Substitutions in a minibinder against a Hymenobacter lipocalin-like protein

The starting design is a 63-residue minibinder that sets its second helix and neighbouring loops against several strands and a loop of its target, a lipocalin-like domain-containing protein from Hymenobacter.

Target sequence: MKKQILRFALALASLVTLVVERGNAQADAPRLTMQELQLLTQQWEQGQLTYANEASARPVAIRSGLNGMSPGPNAFVLDYIYQQPEGGMVKEFDKLWLARDGRSVRWDDAQLQLRSKTRLPDGRLQAVFEGSGREMGQPCELRRVLTLGSQKLEISKEVRRANTTTFVALARYEFTR

Starting binder sequence: SKAKELARELMKKYGASGEIYFNPEKYSDEEIIEKFKKIAELYKEDEDPEFLEFLKSKLEELA

Structure prediction before any mutation:
């Protein structure tokens, strides 16, 4: 009897919590501004890309820089520069469009929703975006994590494949200055 | 120069930011124009047609 009463009370508390959280989510749902993302538009000359080859369990690390910009309203272009060990330079870019309400972003061709915005203990701002997409032509869930600080900037690109429960990092950028 | 003036206009009108907008004097006019041409190529037709039309029009004036 007490266990059933406790479960019923927890279920009622969960229902009330769901109503309150849904209302709070609409009023307090995380939003980003262009200003909060401005560290992406700075020049980050020191950094590293760590990525996984899915045919191999070994991560690969290469030197990387980021020269990002905001070329117009609500947009970012992230120019990555990779230094190959043999002396060559490789460039790659991301396009980001922040929605006007700040609650979603289009990251290249993927529409991602802002799931959380958190101030970390070290003072950095962390934003987590998630949405459906494709990796190697296969449907998957995508996650992008931005961790923004004046001296350290991180970008993580993760996927969760069909029939799996865990996001796996495909690429992680770490920049310092 | 007209290329550097475009960089300043993009900052003022559209809030553009980044190295080429903060320090345009470090770059030649040709480097600035090439960067803006690349930006115009990155925009799909439906992504911000008013901005894209403005940028393309300005690039035509610089050609």
């Amino acid at each position: 009897m007490k266990k059933q009463i406790l479960r019923f009370a927890l279920a009622l508390a969960s229902l009330v919590t769901l109503v309150v959280e849904r209302g709070n989510a609409q009023a307090d749902a995380p939003r980003l501004t262009m200003q909060e993302l401005q560290l992406l538009t700075q020049q980050w000359e020191q950094g590293q890309l760590t990525y996984a080859n899915e045919a191999s369990a070994r991560p690969v690390a290469i030197r990387s820089g980021l020269n990002g910009m905001s070329p117009g309203p609500n947009a970012f272009v992230l120019d990555y520069i990779y230094q190959q060990p043999e002396g060559g330079m490789v460039k790659e870019f991301d396009k980001l469009w922040l929605a006007r309400d700040g609650r979603s972003v289009r990251w290249d061709d993927a529409q991602l929703q802002l799931r959380s915005k958190t101030r970390l203990p070290d003072g950095r701002l962390q934003a987590v975006f998630e949405g459906s997409g494709r990796e190697m032509g296969q449907p998957c869930e995508l996650r992008r994590v931005l961790t923004l600080g004046s001296q350290k900037l991180e970008i993580s690109k993760e996927v969760r494949r069909a029939n799996t429960t865990t996001f796996v990092a495909l690429a992680r950028y770490e920049f310092t200055r | 120069s007209k290329a550097k003036e475009l960089a300043r206009e993009l900052m003022k009108k559209y809030g553009a930011s980044g190295e080429i907008y903060f320090n345009p004097e470090k770059y030649s006019d040709e480097e600035i124009i090439e960067k803006f041409k690349k930006i115009a190529e990155l925009y799909k037709e439906d992504e911000d047609p008013e901005f894209l039309e403005f940028l393309k029009s300005k690039l035509e004036e610089l050609a």

Binder residues Y14, A16, Y21, I39 and F51 gather around the target's M69 and the loop that follows it, S70 to P73, while binder S17 forms a backbone hydrogen bond with S70. Binder L42 rests on the target's strands, and binder K35, K44 and E47 form salt bridges. All structures here are computed, and whether a change strengthens, weakens or preserves binding is likewise predicted rather than measured. Each mutant is made from the best design so far and compared with it.

1. Binder K44, in helix 2, forms a salt bridge with target D109. Does K44→H leave affinity intact? No, predicted affinity drops sharply, and the mutant cannot be placed reliably on the target. Histidine is shorter than lysine and mostly uncharged, so it probably cannot maintain the bridge.

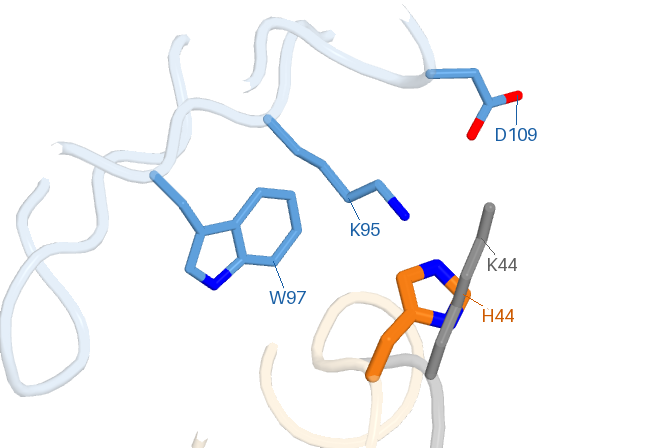
Binder K44→H, overlaid on the earlier pose near target K95, W97 and D109, with the old side chain gray, the new one orange and target residues blue. Dashes in these pictures mark polar contacts in a single prediction; some don't hold up in repeat predictions, and the text doesn't count them.

2. Binder Y14 touches target P73, Y21 lies against target M69 and P71, and L42 meets target V77, F93 and K95. What is the verdict on Y14→T, Y21→Q and L42→M together? Unfavourable, with much weaker predicted binding. No dependable arrangement of the complex emerges. Removing aromatic rings from beside the target's prolines is a plausible cause, though the substitutions are not tested separately.

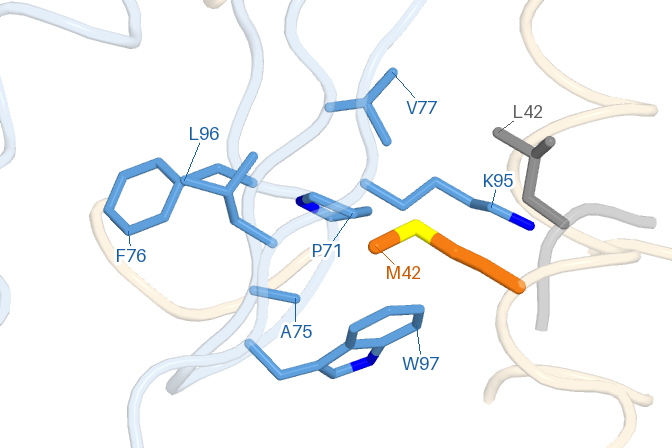
Binder L42→M among target P71, V77, K95 and W97.

3. Binder G15 only grazes target S70, next to where Y14 meets target P73, and L42 sits on target V77, F93 and K95. Is complex formation favoured or disfavoured by Y14→P, G15→V and L42→W? Strongly disfavoured in the prediction, which leaves the binder's position uncertain. Proline could disturb helix 1, valine could strain the loop, or tryptophan could crowd the strands.

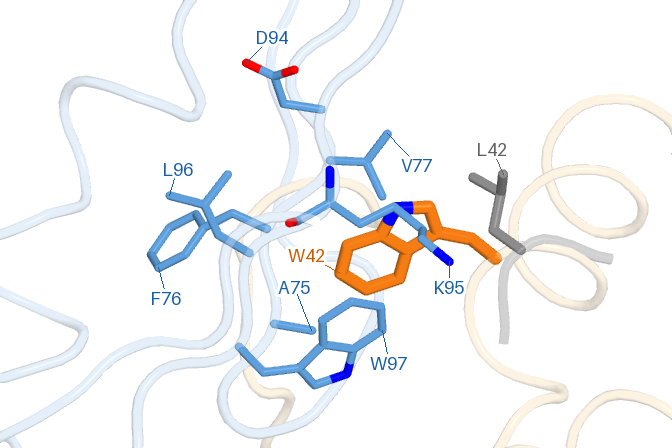
Binder L42→W, overlaid on the earlier pose beside target V77, K95 and W97.

4. Binder E47 leans on target W97 and pairs with R106, while the binder's Y14 and Y21 cover target P73, M69 and P71. Are Y14→H, Y21→L and E47→V good or bad for binding? Bad: predicted binding drops, and the new contacts are too uncertain to read. The smaller replacements for the tyrosines and the loss of the acidic group may each contribute.

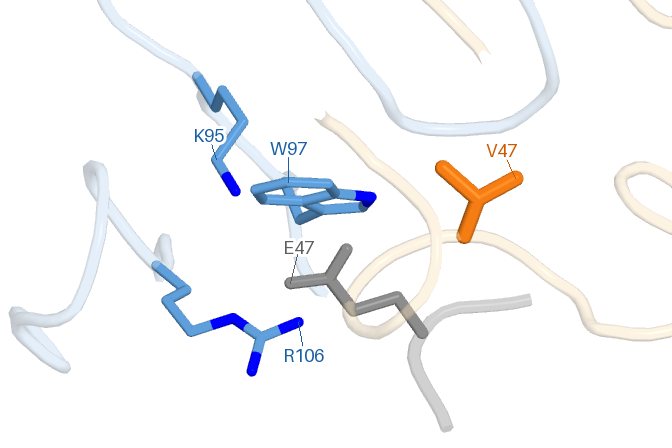
Binder E47→V, overlaid on the earlier pose near target K95, W97 and R106.

5. Binder D48, in the loop before helix 3, just brushes target P73. Is there any binding benefit from D48→E? No clear benefit or harm is predicted. The longer glutamate lies against target P73, hydrogen-bonds to N74 and forms a salt bridge with R100. However, binder L42 loses its packing with target V77 and F93, as does binder E47 with target R106. Gains and losses may cancel, and the substitution is not kept.

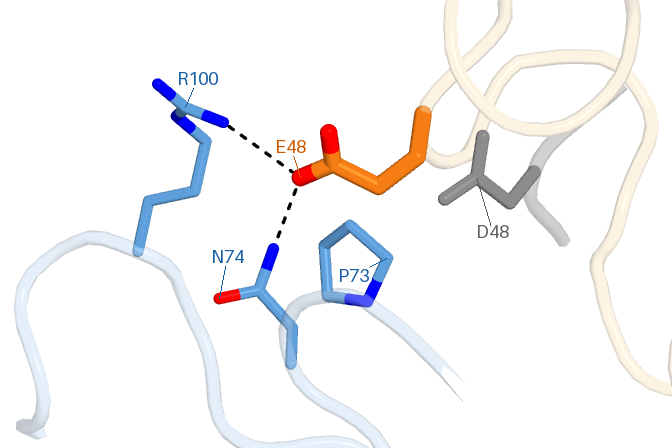
Binder D48→E beside target P73, N74 and R100.

6. Binder L42 contacts target V77, F93 and K95, and its backbone hydrogen-bonds to that lysine. Is L42→A an upgrade or a downgrade? A large downgrade in predicted binding, with no well-defined complex. This single substitution suggests that the strand surface needs more nonpolar cover than alanine's methyl group provides.

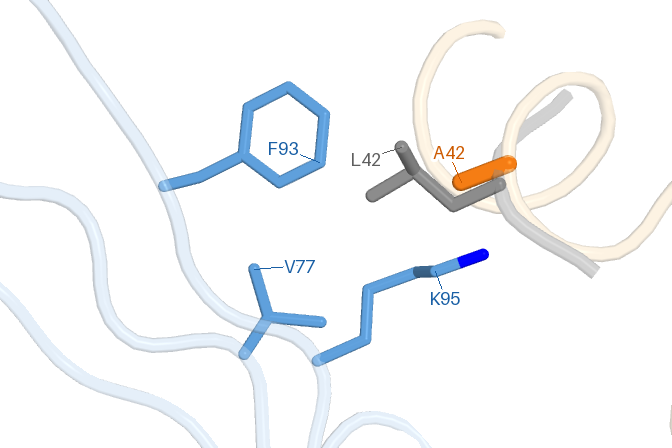
Binder L42→A, overlaid on the earlier pose with target V77, F93 and K95.

7. Binder S17 touches target T41 and hydrogen-bonds to Q38 and S70, L42 covers target V77, F93 and K95, and E53 has no lasting target contact. Do S17→E, L42→E and E53→A leave affinity intact? No, computed affinity falls steeply, and the binder finds no convincing position. Burying a charge at position 42 is a likely cost, although the other substitutions may share the blame.

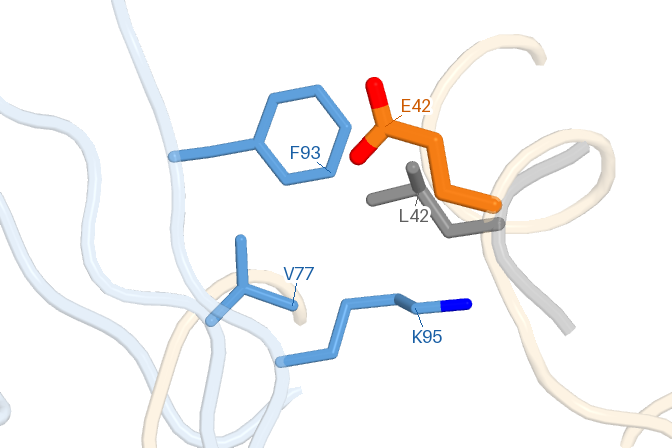
Binder L42→E, overlaid on the earlier pose with target V77, F93 and K95.

8. Binder K35 lies on target M69 and pairs with D79, I39 meets target M69 and P71, and G15 skims target S70. What is the verdict on G15→D, K35→T and I39→W? Very unfavourable for predicted binding, with no trustworthy geometry to inspect. Threonine cannot form the salt bridge, tryptophan may be too bulky, and the loop may depend on glycine's flexibility.

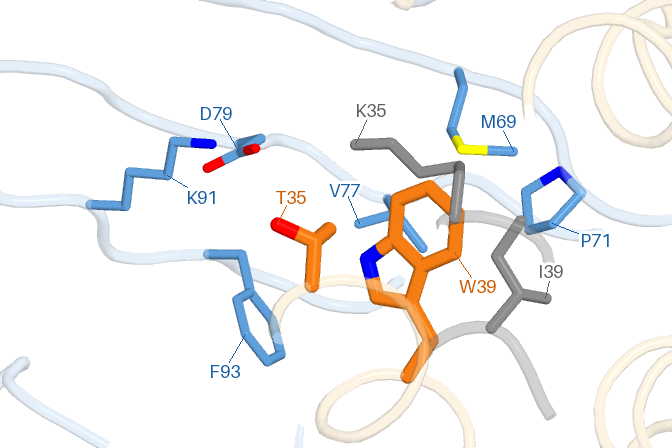
Binder I39→W and K35→T near target M69, P71, V77 and D79.

9. Binder S17 contacts target Q38, T41 and S70, F22 makes only glancing contact with target T41, and L42 rests on target V77, F93 and K95. Is complex formation favoured or disfavoured by S17→D, F22→R and L42→M? Favoured, by prediction, and this mutant becomes the best design so far. Binder D17 keeps the backbone bond to target S70 and hydrogen-bonds to T41 in place of Q38, while binder R22 bonds to the backbone of T41. Binder M42 keeps target V77 and F93 covered, though packing is lost between binder I39 and target M69 and between binder E47 and target R106. The polar bonds around T41 may explain the gain, but no substitution can be credited alone. All three are carried forward.

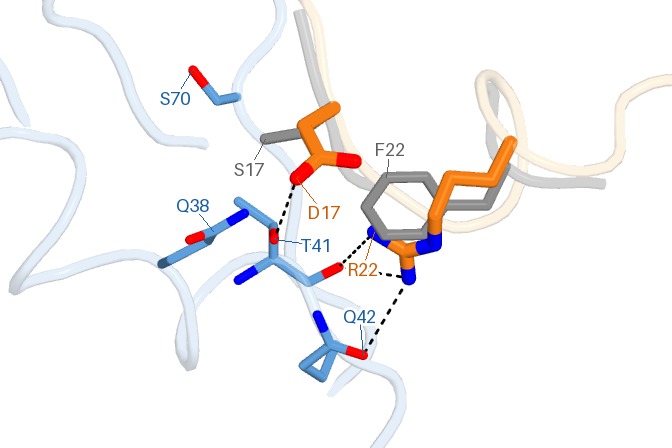
Binder S17→D and F22→R beside target Q38, T41, Q42 and S70.

10. Binder Y21 covers target M69 and P71, K35 contacts target M69 and D79, and Y43 lies against target W97. Is there any binding benefit from Y21→E, K35→M and Y43→A? None: the set is a major predicted liability, and the complex is poorly defined. It removes aromatic rings and a salt-bridging charge at once, any of which could matter.

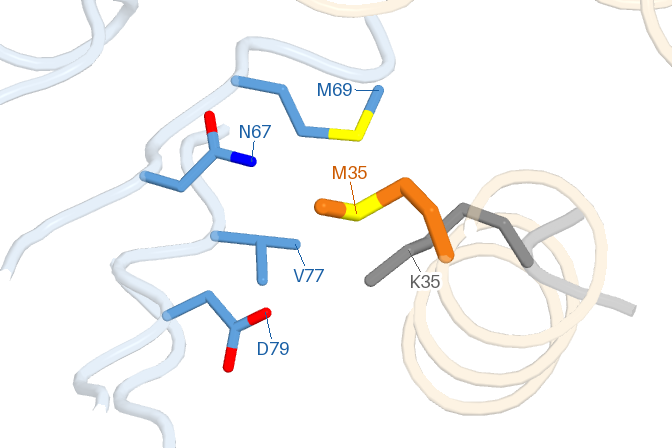
Binder K35→M near target N67, M69, V77 and D79.

11. Binder A16 sits against target P71, and binder D17 and R22 both hydrogen-bond to target T41. Is the mutant with A16→F, D17→K and R22→D an upgrade or a downgrade? A severe downgrade in expected binding, with no reliable placement. The new side chains at 17 and 22 reverse the charges and probably disrupt the bonds to T41, and phenylalanine may not fit where alanine does.

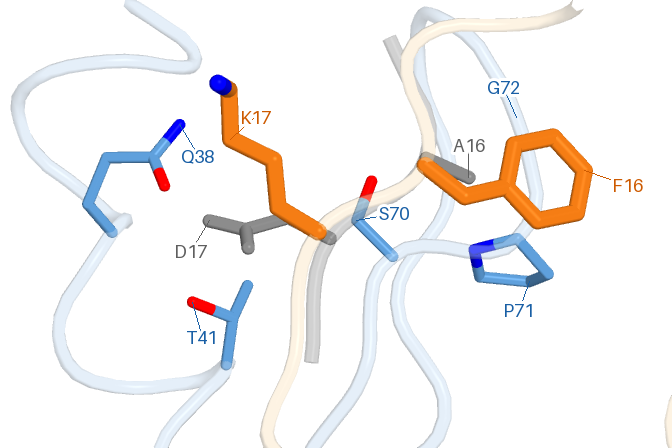
Binder D17→K and A16→F near target Q38, T41, S70 and P71.

12. In the best design so far, binder D48 rests against target W97. Does D48→E leave affinity intact in this setting? Yes, predicted affinity is about the same. Glutamate keeps that contact, reaches target P73 and again forms a salt bridge with R100. An exposed bridge may barely repay the cost of displacing water and ordering a flexible side chain. The binder keeps D48.

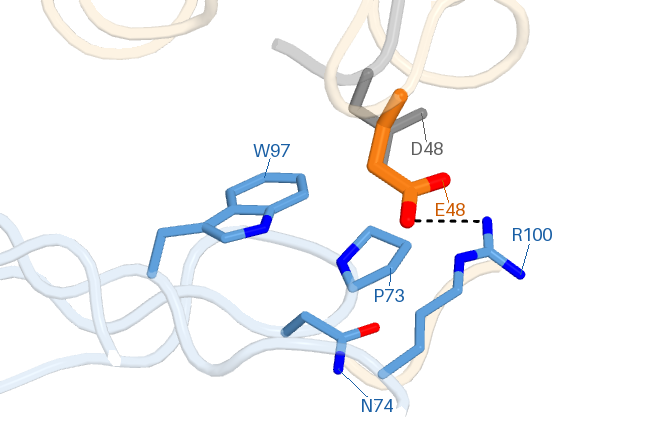
Binder D48→E among target P73, N74, W97 and R100.

13. Binder A16 presents a methyl group to target P71. What is the verdict on A16→K? Unfavourable, with far weaker predicted binding and no settled position on the target. The likely reason is that a long, charged side chain fits poorly so close to the proline ring.

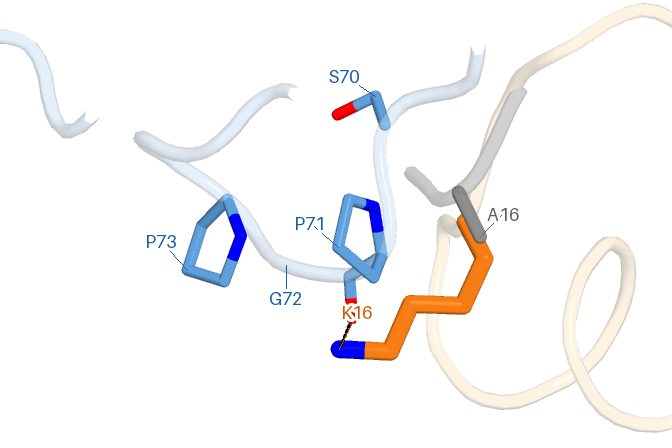
Binder A16→K beside target S70, P71, G72 and P73.

14. Binder Y21 touches target M69 and P71, K35 contacts target M69 and D79, and E47 now pairs with target K95 while leaning on W97. Is complex formation favoured or disfavoured by Y21→A, K35→W and E47→Q? Heavily disfavoured, as computed. With no credible structure to examine, lost aromatic packing, lost salt bridges and added bulk all remain possible causes.

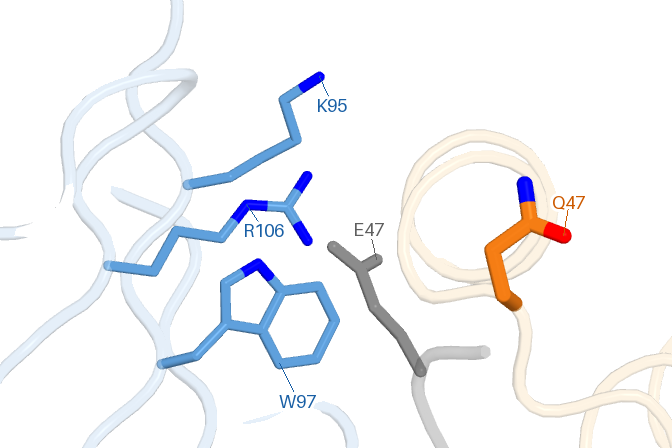
Binder E47→Q near target K95, W97 and R106.

15. Binder D48 still lies against target W97. Is D48→T good or bad for binding? Good: predicted affinity rises greatly, making this the best design so far. Threonine hydrogen-bonds to target R100, and nearby contacts rearrange. Binder M42 gains packing with target K95 and W97 while giving up F93 and its backbone bond to K95. Binder Y43 reaches target P71, and binder K44 no longer sits near the like charge of target R106. Since glutamate bridges to R100 without benefit, the small, neutral threonine may help mainly by letting the loop and helix 2 settle better. T48 is carried forward.

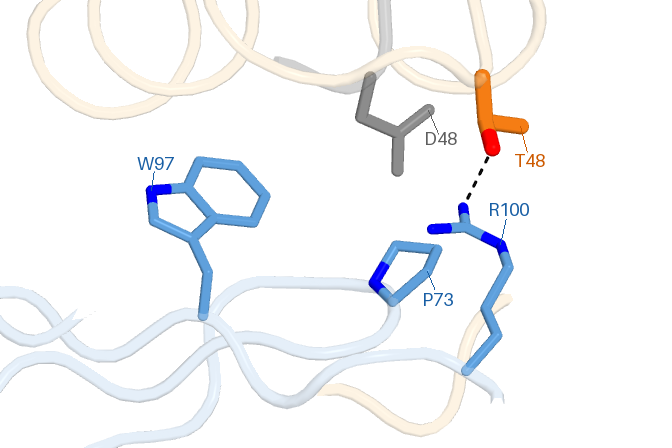
Binder D48→T beside target P73, W97 and R100.

16. Binder K35 contacts target M69 and D79, I39 now meets both target M69 and P71, and E45 pairs with target K95 and hydrogen-bonds to W97. Is there any binding benefit from K35→P, I39→V and E45→R? None; predicted binding is weaker. Binder P35 and V39 both touch target P71, and binder K38 takes over the bridge to D79, but binder R45 lies near the positive target R106. Binder M42 also loses target V77, and Y43 loses target P71. Charge repulsion and a proline within helix 2 are both plausible costs.

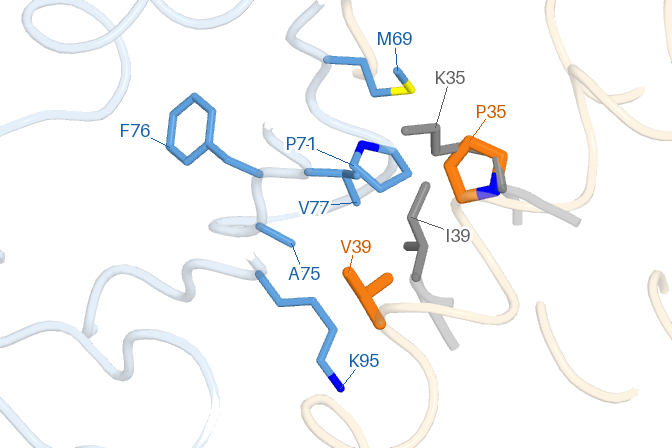
Binder I39→V and K35→P near target M69, P71, A75 and K95, with the old binder overlaid on the new pose.

17. Binder A16 touches target P71, and D46 rests on target W97 and pairs with R100. Binder Y43 fits among target P71, G72, P73, A75 and W97, hydrogen-bonding to the backbone of G72 and P73. Is the mutant with A16→G, Y43→W and D46→E an upgrade or a downgrade? A large predicted downgrade. The binder shifts: W43 lies on target P71, V77, K95 and W97, G16 hardly reaches the target, and E46 has no stable partner. New polar contacts form elsewhere, but binder D17 loses its bond to target T41 and Y21 leaves target P71. Tryptophan lacks tyrosine's hydroxyl, which may be what holds the binder in register, though this mutant does not isolate that effect.

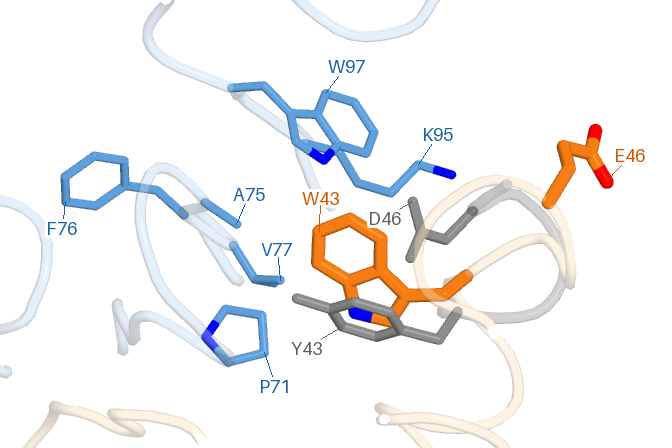
Binder Y43→W and D46→E near target P71, V77, K95 and W97, with the old binder overlaid on the new pose.

18. Binder F36 and K38 have no persistent target contacts, while D46 touches target W97 and pairs with R100. Do F36→L, K38→E and D46→S leave affinity unchanged? No, predicted affinity actually increases, and all three are kept. Binder L36 and E38 remain without steady partners, and S46 stays against W97 without the salt bridge. Binder Y21 gains a hydrogen bond to the backbone of target P71, M42 reaches that same proline, and the backbone of binder E47 bonds to target R100. Binder A16 loses its contact with P71, and K35 its bridge to target D79. A subtle reseating may explain the gain, but the contacts do not show which substitution is responsible.

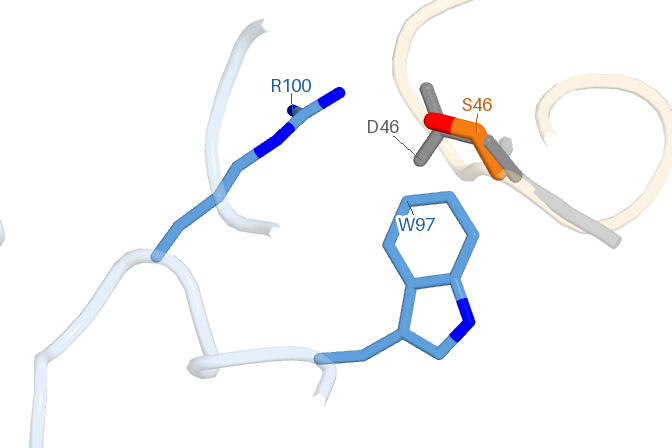
Binder D46→S beside target W97 and R100.

The best design overall is this last mutant, which carries S17→D, F22→R, F36→L, K38→E, L42→M, D46→S and D48→T. It is predicted to bind far better than the starting design, and its interface is modelled with confidence.

Final binder sequence: SKAKELARELMKKYGADGEIYRNPEKYSDEEIIEKLKEIAEMYKESETPEFLEFLKSKLEELA

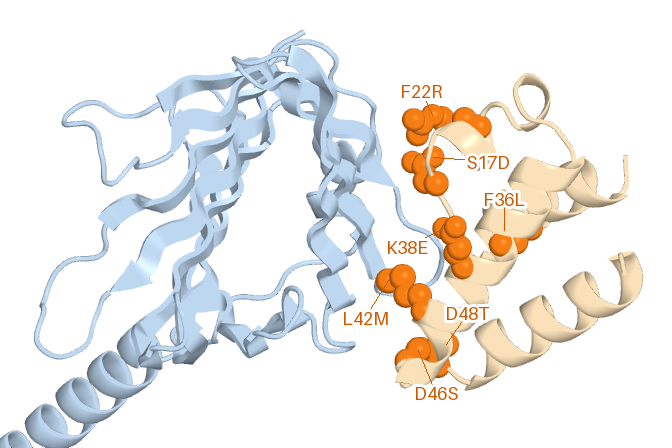
The whole final complex, with the target pale blue, the binder pale orange and side chains that differ from the start as orange spheres.

Against this target, the predictions favour a binder that wraps the P71 to P73 loop and covers the adjoining strand surface at M69, V77 and W97. On the binder, that means aromatic rings at 14, 21, 43 and 51, with tyrosines at 21 and 43 also bonding to the target's backbone, and medium-sized nonpolar side chains at 39 and 42. Around this core, the favoured design has D17 and R22 hydrogen-bonding to target T41, an acidic E45 facing target K95 and R106, and small, neutral, polar residues at 46 and 48. Threonine at 48 is the only gain traced to a single substitution.

The predictions argue most directly against alanine at binder position 42, lysine at 16 and, in the starting design, histidine at 44. Less directly, since they come from combined substitutions, they discourage replacing the interface tyrosines, putting a charge at 42, adding bulk at 16 or 39, placing proline in a helix, or setting a positive residue at 45. Extra salt bridges to target R100 bring no clear predicted gain, and close packing with well-placed hydrogen bonds appears to count for more.